# Mutating a minibinder against sarcosine oxidase subunit gamma

The target was the gamma subunit of sarcosine oxidase from Gammaproteobacteria, or possibly one domain of it. Its binding site comprised exposed β-strand edges, neighboring helices and loops, and both ends of the chain.

Target sequence: MPFKTHLNLRGDPKDPKFLSCASSLLGVDLPLAPNGVVESSGWQVCWLGPDEWLLIGLGDQDVSVEFRNQFSQFHSAVVDLSGGQTIIRAGGHAWRDVLASACPLDLHPSVFKPRQCAQTVFAHTNVLLISVSDEDNDEVKALDIVVRRSFADHVGRWLIDAAAECGFEFELPIG

The starting minibinder had 78 residues and met this site with two strands and two of its helices.

Starting sequence: GKRIVTEPPPGGDDPDRTLYHIFEADVLIDLLVRMLAPPDATEEERERMYRRAENDRDYLAALIKELVEQRREALRRQ

This is the structural model for those sequences.
């Protein structure tokens, strides 16, 4: 999985100028519904709370200075988490059944839906879970696990142990 | 990227089950070094292992297979 920019954004969801600034920078409106996830060509944006979002940027661009400058005129905060977080994608045949014991969140398709995230515990570690779906059929096929880098080896080991009776497939990095 | 596929162990409940994982490269290599380096390895030895895994795809694939087998064996002993 390529390196991604991670920014935490806090701001007033009732300030239309703040919201317009965010929409202009991200190419998509901030989600205001609980646990909503929206995407543009450059960003994945996750609702973390009434005044808080996680912004996941595609590519290696260092945009945190520009975001801080643009948001400095509002009662807001931008924190760069890129060096402290990582994302592990887990999927495959029967992934819900295998991963169900890791978290209290119900992964059933009627509960955990496309374009949704959830702050929860996974393998005894605080994480943000993000549903991964196909564009064509809108079904959740995998789970993105956003976790602090200091706990990524623990989550990775848990995933391998949980799938011990399965075949494994790893995608190797290029170069 | 290239995919490494391992077969389920004998006697599994569902032989067609395959799970996949996608990591950032540095996270995966850190995990492999932490799990597979000898307990008394020096920092220099761990760094050498890390750099080799970065630059040698066959070595990286071998480490992944080793980790999977190590974890399967450890769980069988419990």
């Amino acid at each position: 999985m390529p390196f991604k920019t991670h920014l935490n954004l806090r701001g007033d969801p009732k300030d239309p100028k703040f919201l317009s600034c965010a929409s202009s920078l991200l190419g998509v409106d901030l989600p205001l519904a609980p646990n909503g996830v929206v995407e543009s060509s450059g960003w994945q944006v996750c609702w973390l709370g009434p005044d808080e979002w996680l912004l996941i940027g595609l590519g290696d661009q260092d945009v945190s200075v520009e975001f801080r400058n643009q948001f400095s005129q509002f009662h807001s905060a931008v924190v760069d988490l890129s060096g402290g977080q990582t994302i592990i994608r887990a999927g495959g045949h029967a992934w819900r059944d295998v991963l169900a014991s890791a978290c209290p969140l119900d992964l059933h398709p009627s509960v955990f839906k496309p374009r949704q995230c959830a702050q929860t515990v996974f393998a005894h570690t605080n994480v943000l879970l993000i549903s991964v779906s196909d564009e064509d059929n809108d079904e959740v096929k995998a789970l993105d696990i956003v976790v602090r880098r200091s706990f990524a080896d623990h989550v990775g080991r848990w995933l391998i142990d949980a799938a011990a009776e399965c075949g494994f497939e790893f995608e190797l990095p290029i170069g | 990227g290239k995919r490494i596929v391992t077969e389920p162990p004998p006697g599994g409940d569902d032989p067609d089950r395959t799970l996949y994982h996608i990591f950032e490269a540095d996270v995966l290599i850190d995990l492999l070094v932490r799990m597979l380096a000898p307990p008394d390895a020096t920092e220099e030895e761990r760094e050498r292992m890390y750099r080799r895994a970065e630059n040698d795809r066959d070595y990286l694939a071998a480490l992944i297979k080793e980790l999977v087998e190590q974890r399967r064996e450890a769980l069988r002993r419990q």

All structures and changes in binding were computed, not measured. Every mutation was made in the binder, on the best design so far, and judged against that design.

## 1. V27A

Applied to the starting binder, V27A was predicted to be detrimental to binding. Valine, in the binder's first helix, had rested against target T86. Alanine kept that contact, but with two fewer methyl groups it probably filled the space less well. Valine stayed.

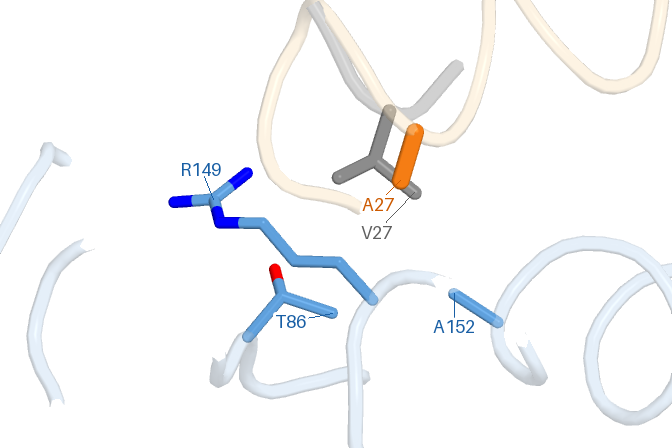
V27A beside target T86, R149 and A152, with the old side chain in gray, the new one in orange and target residues in blue. Dashes in these pictures mark polar contacts in a single prediction; the text counts only contacts that most of the models share.

## 2. V27Y

For V27Y, the prediction was a steep drop in binding. The mutant could not be placed reliably on the target, so its contacts were unknown. An aromatic ring may have been too bulky for the space beside target T86, just as alanine seemed too small. Valine was again retained.

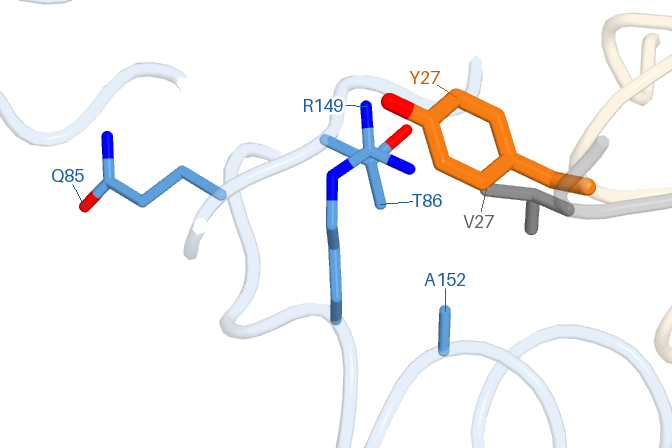
V27Y laid onto the earlier design's pose, with target Q85, T86, R149 and A152.

## 3. E24R

Following E24R, the modelled complex showed impaired binding. This glutamate, in the loop before the binder's first helix, had formed a hydrogen bond with target T86 and a salt bridge with R149. Arginine reached target F3 and the Q85 backbone instead, but brought a positive charge close to R149. Trading attraction for repulsion probably outweighed the new contacts, and glutamate was kept.

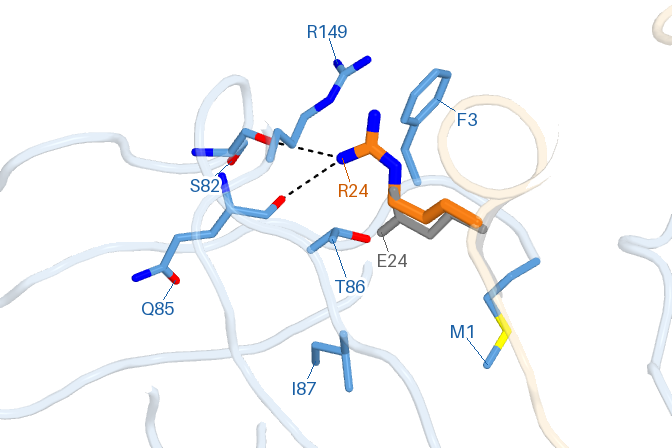
E24R with nearby target residues, including F3, Q85, T86 and R149.

## 4. L19A

The L19A mutant's affinity was estimated to be close to that of the best design so far. Leucine, on the binder's second strand, had touched target G92, W95, V98, A163 and C166. Alanine lost all this packing but preserved the backbone hydrogen bonds to target G167 and E169, suggesting that strand pairing mattered more here than the side chain. The mutation was not adopted.

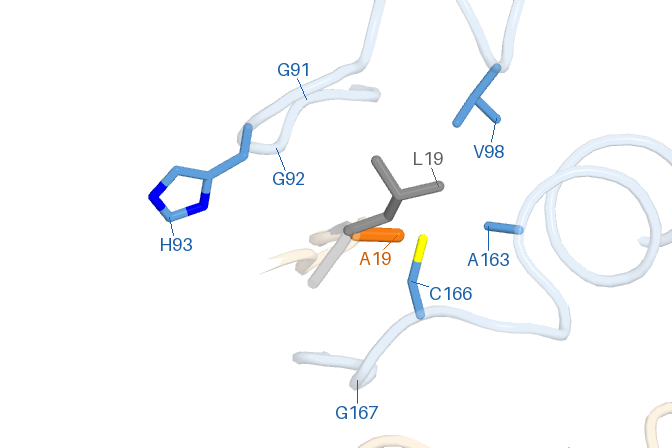
L19A among target residues including G92, V98, A163, C166 and G167.

## 5. L28K

L28K was predicted to be severely detrimental to binding, and no dependable model of the complex emerged. Leucine, in the binder's first helix, had only grazed target F170, which explained little. Lysine may have put a charge in hydrophobic surroundings or disturbed the binder's own fold. Leucine remained.

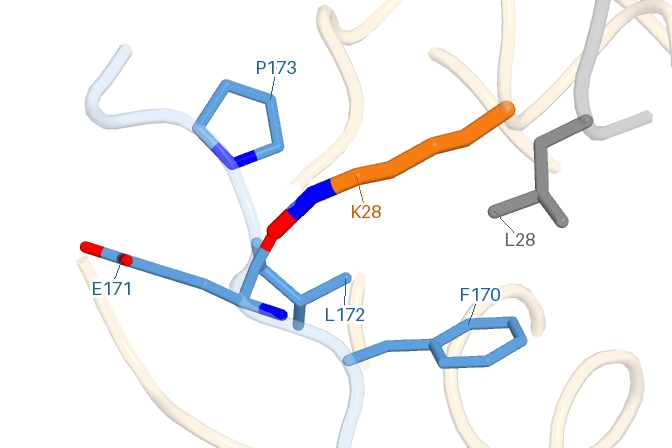
L28K near target F170, E171, L172 and P173.

## 6. E7L

With E7L, predicted binding went up. Glutamate, on the binder's first strand, had made only marginal contact with target C166 and G167. Leucine lay against target F168, a suitable partner for a hydrophobic side chain, and hydrogen-bonded to its backbone.

The strand also appeared to slide by one residue. Binder R3 replaced K2 as the backbone partner of target L172 and lost its salt bridge to E169, while K2 gained one to target E171. Binder I4 lost its backbone bond to target F170. The gain could have reflected this new register as well as leucine's packing. E7L was carried forward.

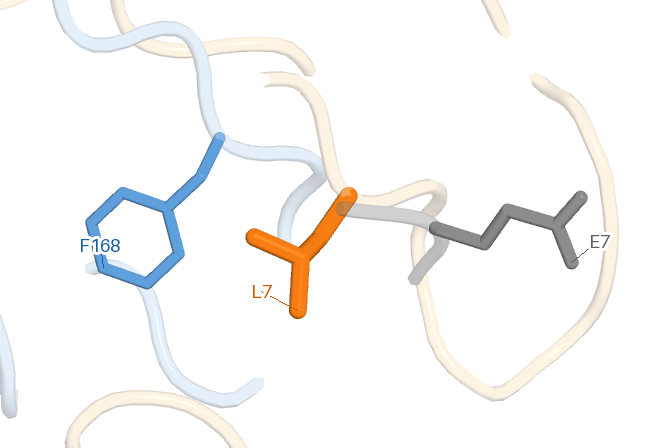
E7L beside target F168.

## 7. I22Q

Following I22Q, the complex showed improved binding in the prediction. Isoleucine, on the binder's second strand, had contacted target M1, R89 and E171. Glutamine kept the backbone bond to R89 and added a hydrogen bond to E171. Its amide probably suited these charged neighbors better than a hydrocarbon did. I22Q joined E7L in the best design so far.

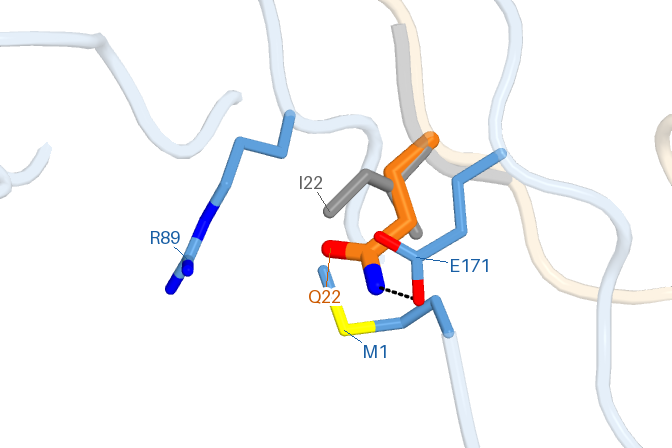
I22Q with target M1, R89 and E171.

## 8. A25L

The affinity of the A25L mutant was estimated to be lower than that of the best design so far. Alanine, at the start of the binder's first helix, had sat against target P173. Leucine lost that contact and merely brushed target M1. Binder L28 also parted from target P173, and binder R57 lost its packing with target L172. The larger side chain may have displaced the target's tail, so alanine stayed.

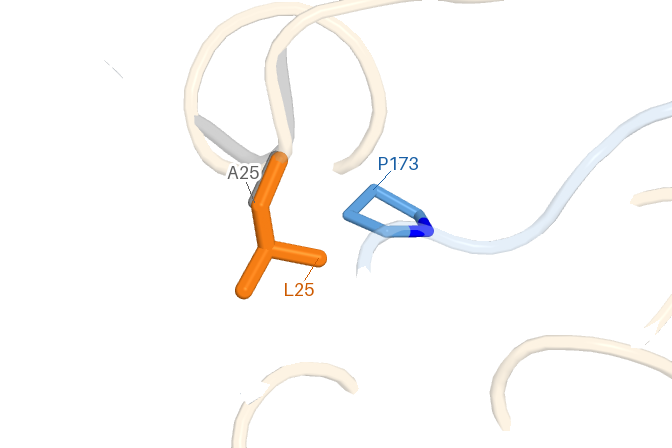
A25L beside target P173.

## 9. R17Q

R17Q was predicted to weaken binding. Arginine, in the loop before the binder's second strand, had leaned on target C166 and made a backbone hydrogen bond with G167. Glutamine kept only the hydrogen bond, and binder L7, T18 and L28 lost packing as well. The long arginine side chain may have helped seat this region, and it was retained.

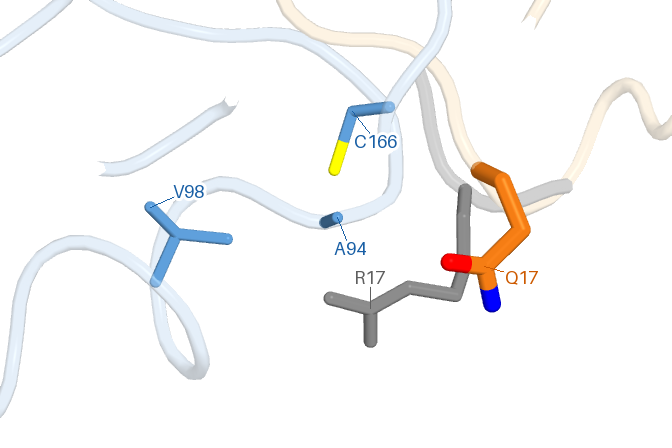
R17Q near target A94, V98 and C166.

## 10. R3E and L7M

For R3E combined with L7M, predicted binding was essentially flat. In the binder's opening loop, glutamate kept arginine's packing and backbone bond with target L172. Methionine likewise reproduced leucine's contacts with target F168, although binder I4 lost touch with target E171. Both replacements seemed tolerable, but opposing effects could have cancelled. Neither was adopted.

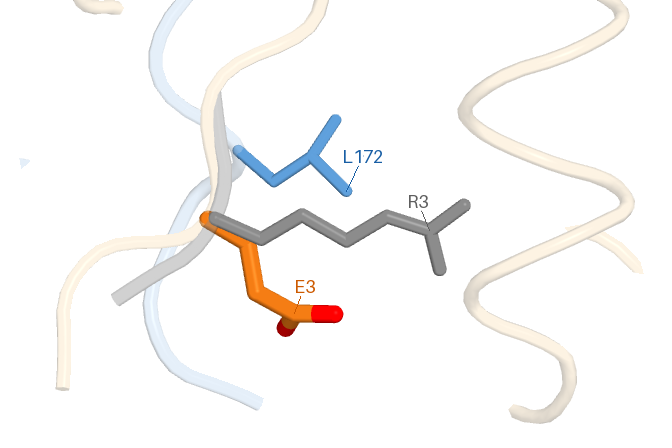
R3E beside target L172.

## 11. K2S

Following K2S, the modelled complex showed about the same binding. Serine, near the binder's N-terminus, still touched target E171 but could not make lysine's salt bridge. An ion pair at a flexible chain end competes with water and may have been worth little. The design kept K2.

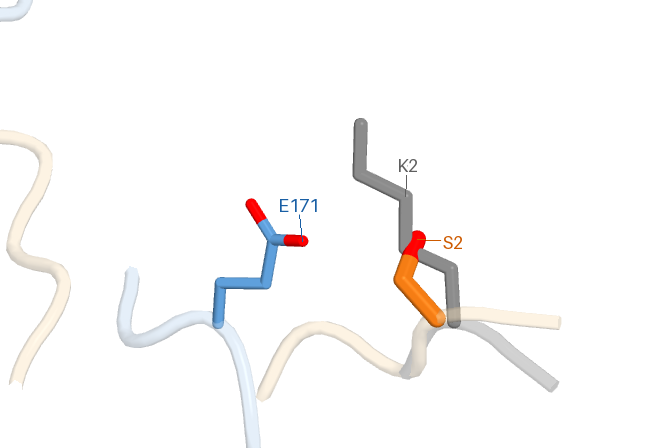
K2S beside target E171.

## 12. T6L and T18N

The mutant carrying T6L and T18N was estimated to have far lower affinity than the best design so far. On the binder's first strand, threonine had scarcely reached target F168 and E169, whereas leucine contacted F168 and F170. On the second, asparagine kept the backbone bonds to target H93 and A94 but lost threonine's packing with G167 and E169. Binder R3 also came away from target L172.

Threonine favors β-strands, so either replacement might have unsettled the pairing. Their effects could not be separated, and both were discarded.

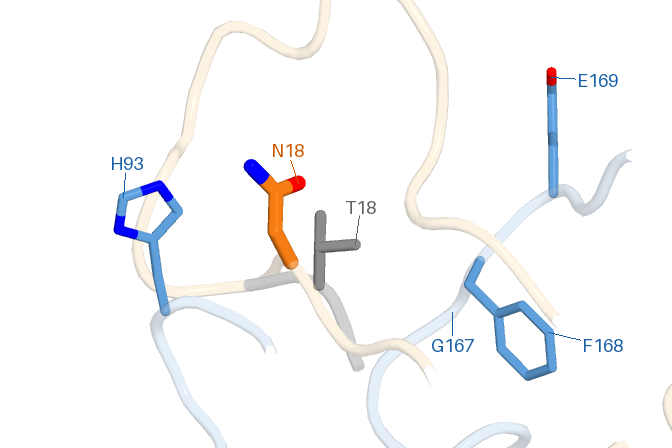
T18N with target H93, G167, F168 and E169.

## 13. A25W

Applied to this binder, A25W was predicted to reduce binding. Where alanine had touched only target P173, tryptophan spread along the tail from L172 to G175 and made hydrogen bonds to its backbone. However, binder K2 took back the bond to target L172 from R3, resembling the starting arrangement. As with leucine, extra bulk here seemed to disturb neighboring contacts. Alanine was kept.

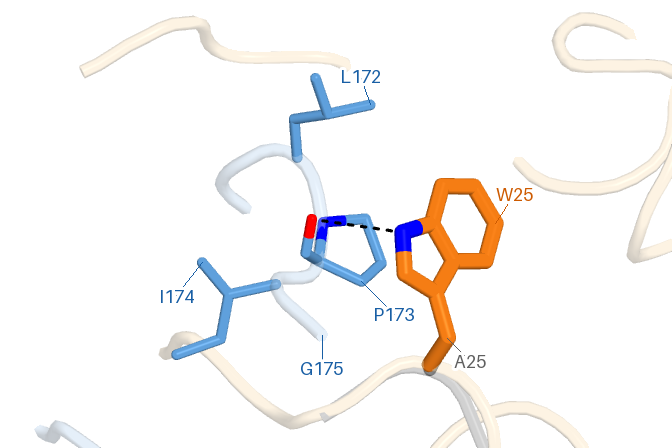
A25W with target L172, P173, I174 and G175.

## 14. I4W

With I4W, computed binding went down. Isoleucine, on the binder's first strand, had lain against target E169 and E171, and tryptophan added F170. Meanwhile, binder Y20 lost its hydrogen bond and packing with target E171, and binder R57 lost contact with target L172. The large ring may have crowded out more useful interactions, so isoleucine remained.

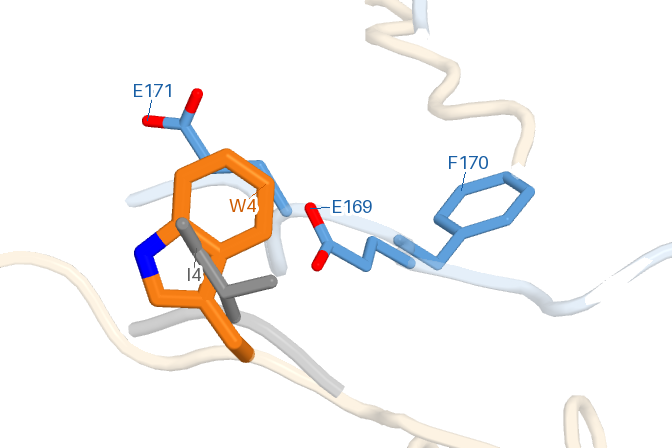
I4W with target E169, F170 and E171.

## 15. R17Y and V27N

Following R17Y and V27N together, predicted binding was greatly impaired, and the binder's placement was too uncertain to assign contacts. Binder R17 had engaged target C166 and G167, while binder V27 had touched target T86 and A152. Both positions had already proved sensitive, so either the aromatic ring or the polar amide could have been responsible. Neither was kept.

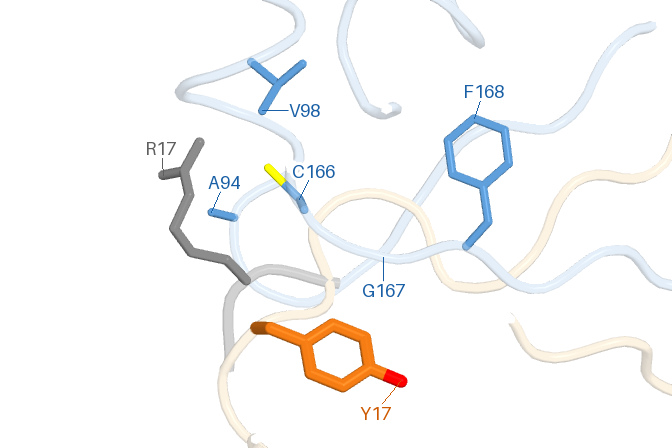
R17Y near target A94, V98, C166, G167 and F168.

## 16. R17A

The R17A mutant's estimated affinity fell below that of the best design so far. Alanine lost the contact with target C166, and its backbone bonded to target H93 instead of G167. As with glutamine, a shorter side chain appeared to seat the loop less well. Arginine stayed.

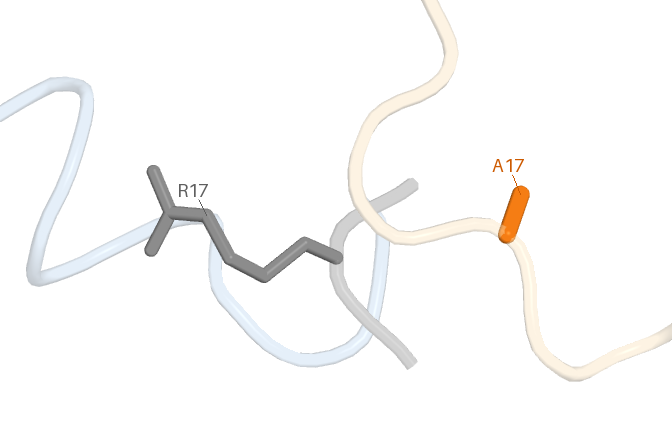
R17A with the old binder laid onto the new pose, where no target residue was close enough to be drawn.

## 17. R3Y

R3Y was predicted to be strongly detrimental to binding. Tyrosine preserved arginine's packing and backbone bond with target L172, so the local contacts did not explain the result. Elsewhere, binder I4, L28 and R57 lost interactions with target E171, F170 and P173, respectively, hinting at a wider disturbance. The mutation was rejected.

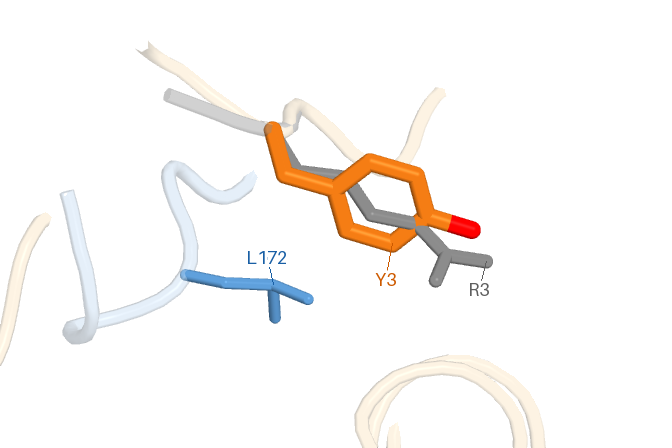
R3Y beside target L172.

## 18. H21L and L75K

For H21L combined with L75K, predicted binding rose. On the binder's second strand, leucine kept histidine's backbone bonds to target E169 and E171 and its packing with L159 and F170, while exchanging F168 for A90. A nonpolar side chain plausibly suited this hydrophobic patch.

In the binder's third helix, L75 had touched target D161. Lysine kept that contact, reached target A164 and formed a salt bridge with E165, complementing an acidic surface. Neither mutation was tested alone, so the gain belonged to the pair, and both were carried forward.

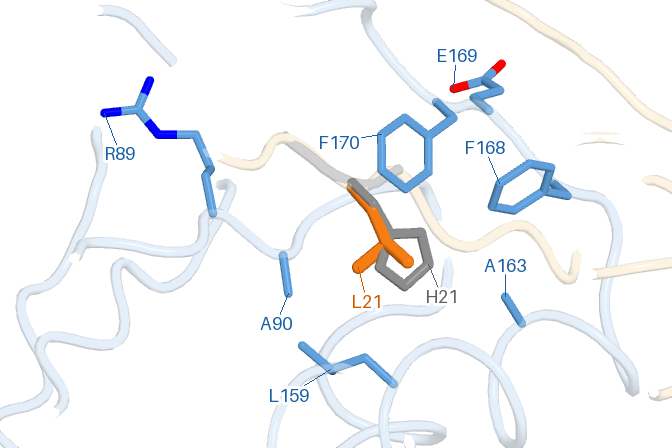
H21L among target residues including A90, L159, F168 and F170.

## The resulting design

The best design overall carried E7L, H21L, I22Q and L75K. It was predicted to bind far better than the starting binder, with a confidently modelled interface.

Final sequence: GKRIVTLPPPGGDDPDRTLYLQFEADVLIDLLVRMLAPPDATEEERERMYRRAENDRDYLAALIKELVEQRREAKRRQ

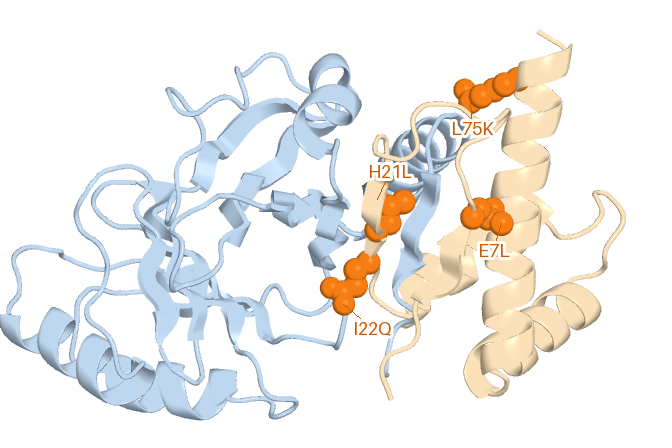
The whole final complex, with the target in pale blue, the binder in pale orange and side chains differing from the start as orange spheres.

## What the target wants from a binder

The predictions favored backbone pairing with target R89–A94 and G167–L172, supported by moderately sized hydrophobic side chains. These included leucine at binder position 7 against target F168, leucine at 28 near F170, and valine at 27 against T86. Binder position 25 did best with alanine, position 4 with isoleucine and position 17 with arginine.

Among polar contacts, the predictions favored glutamate at binder position 24 facing target R149 and glutamine at 22 facing E171. Lysine at 75, beside target E165, was favored together with leucine at 21, beside target L159 and F170. The side chains at binder positions 2 and 19 appeared to matter less.

The changes to avoid were positive charge at binder positions 24 and 28, shorter side chains at 17 and 27, bulky replacements at 3, 4, 25 and 27, and the pairing of T6L with T18N. Added contacts did not ensure better predicted binding, particularly when neighboring interactions were lost in exchange.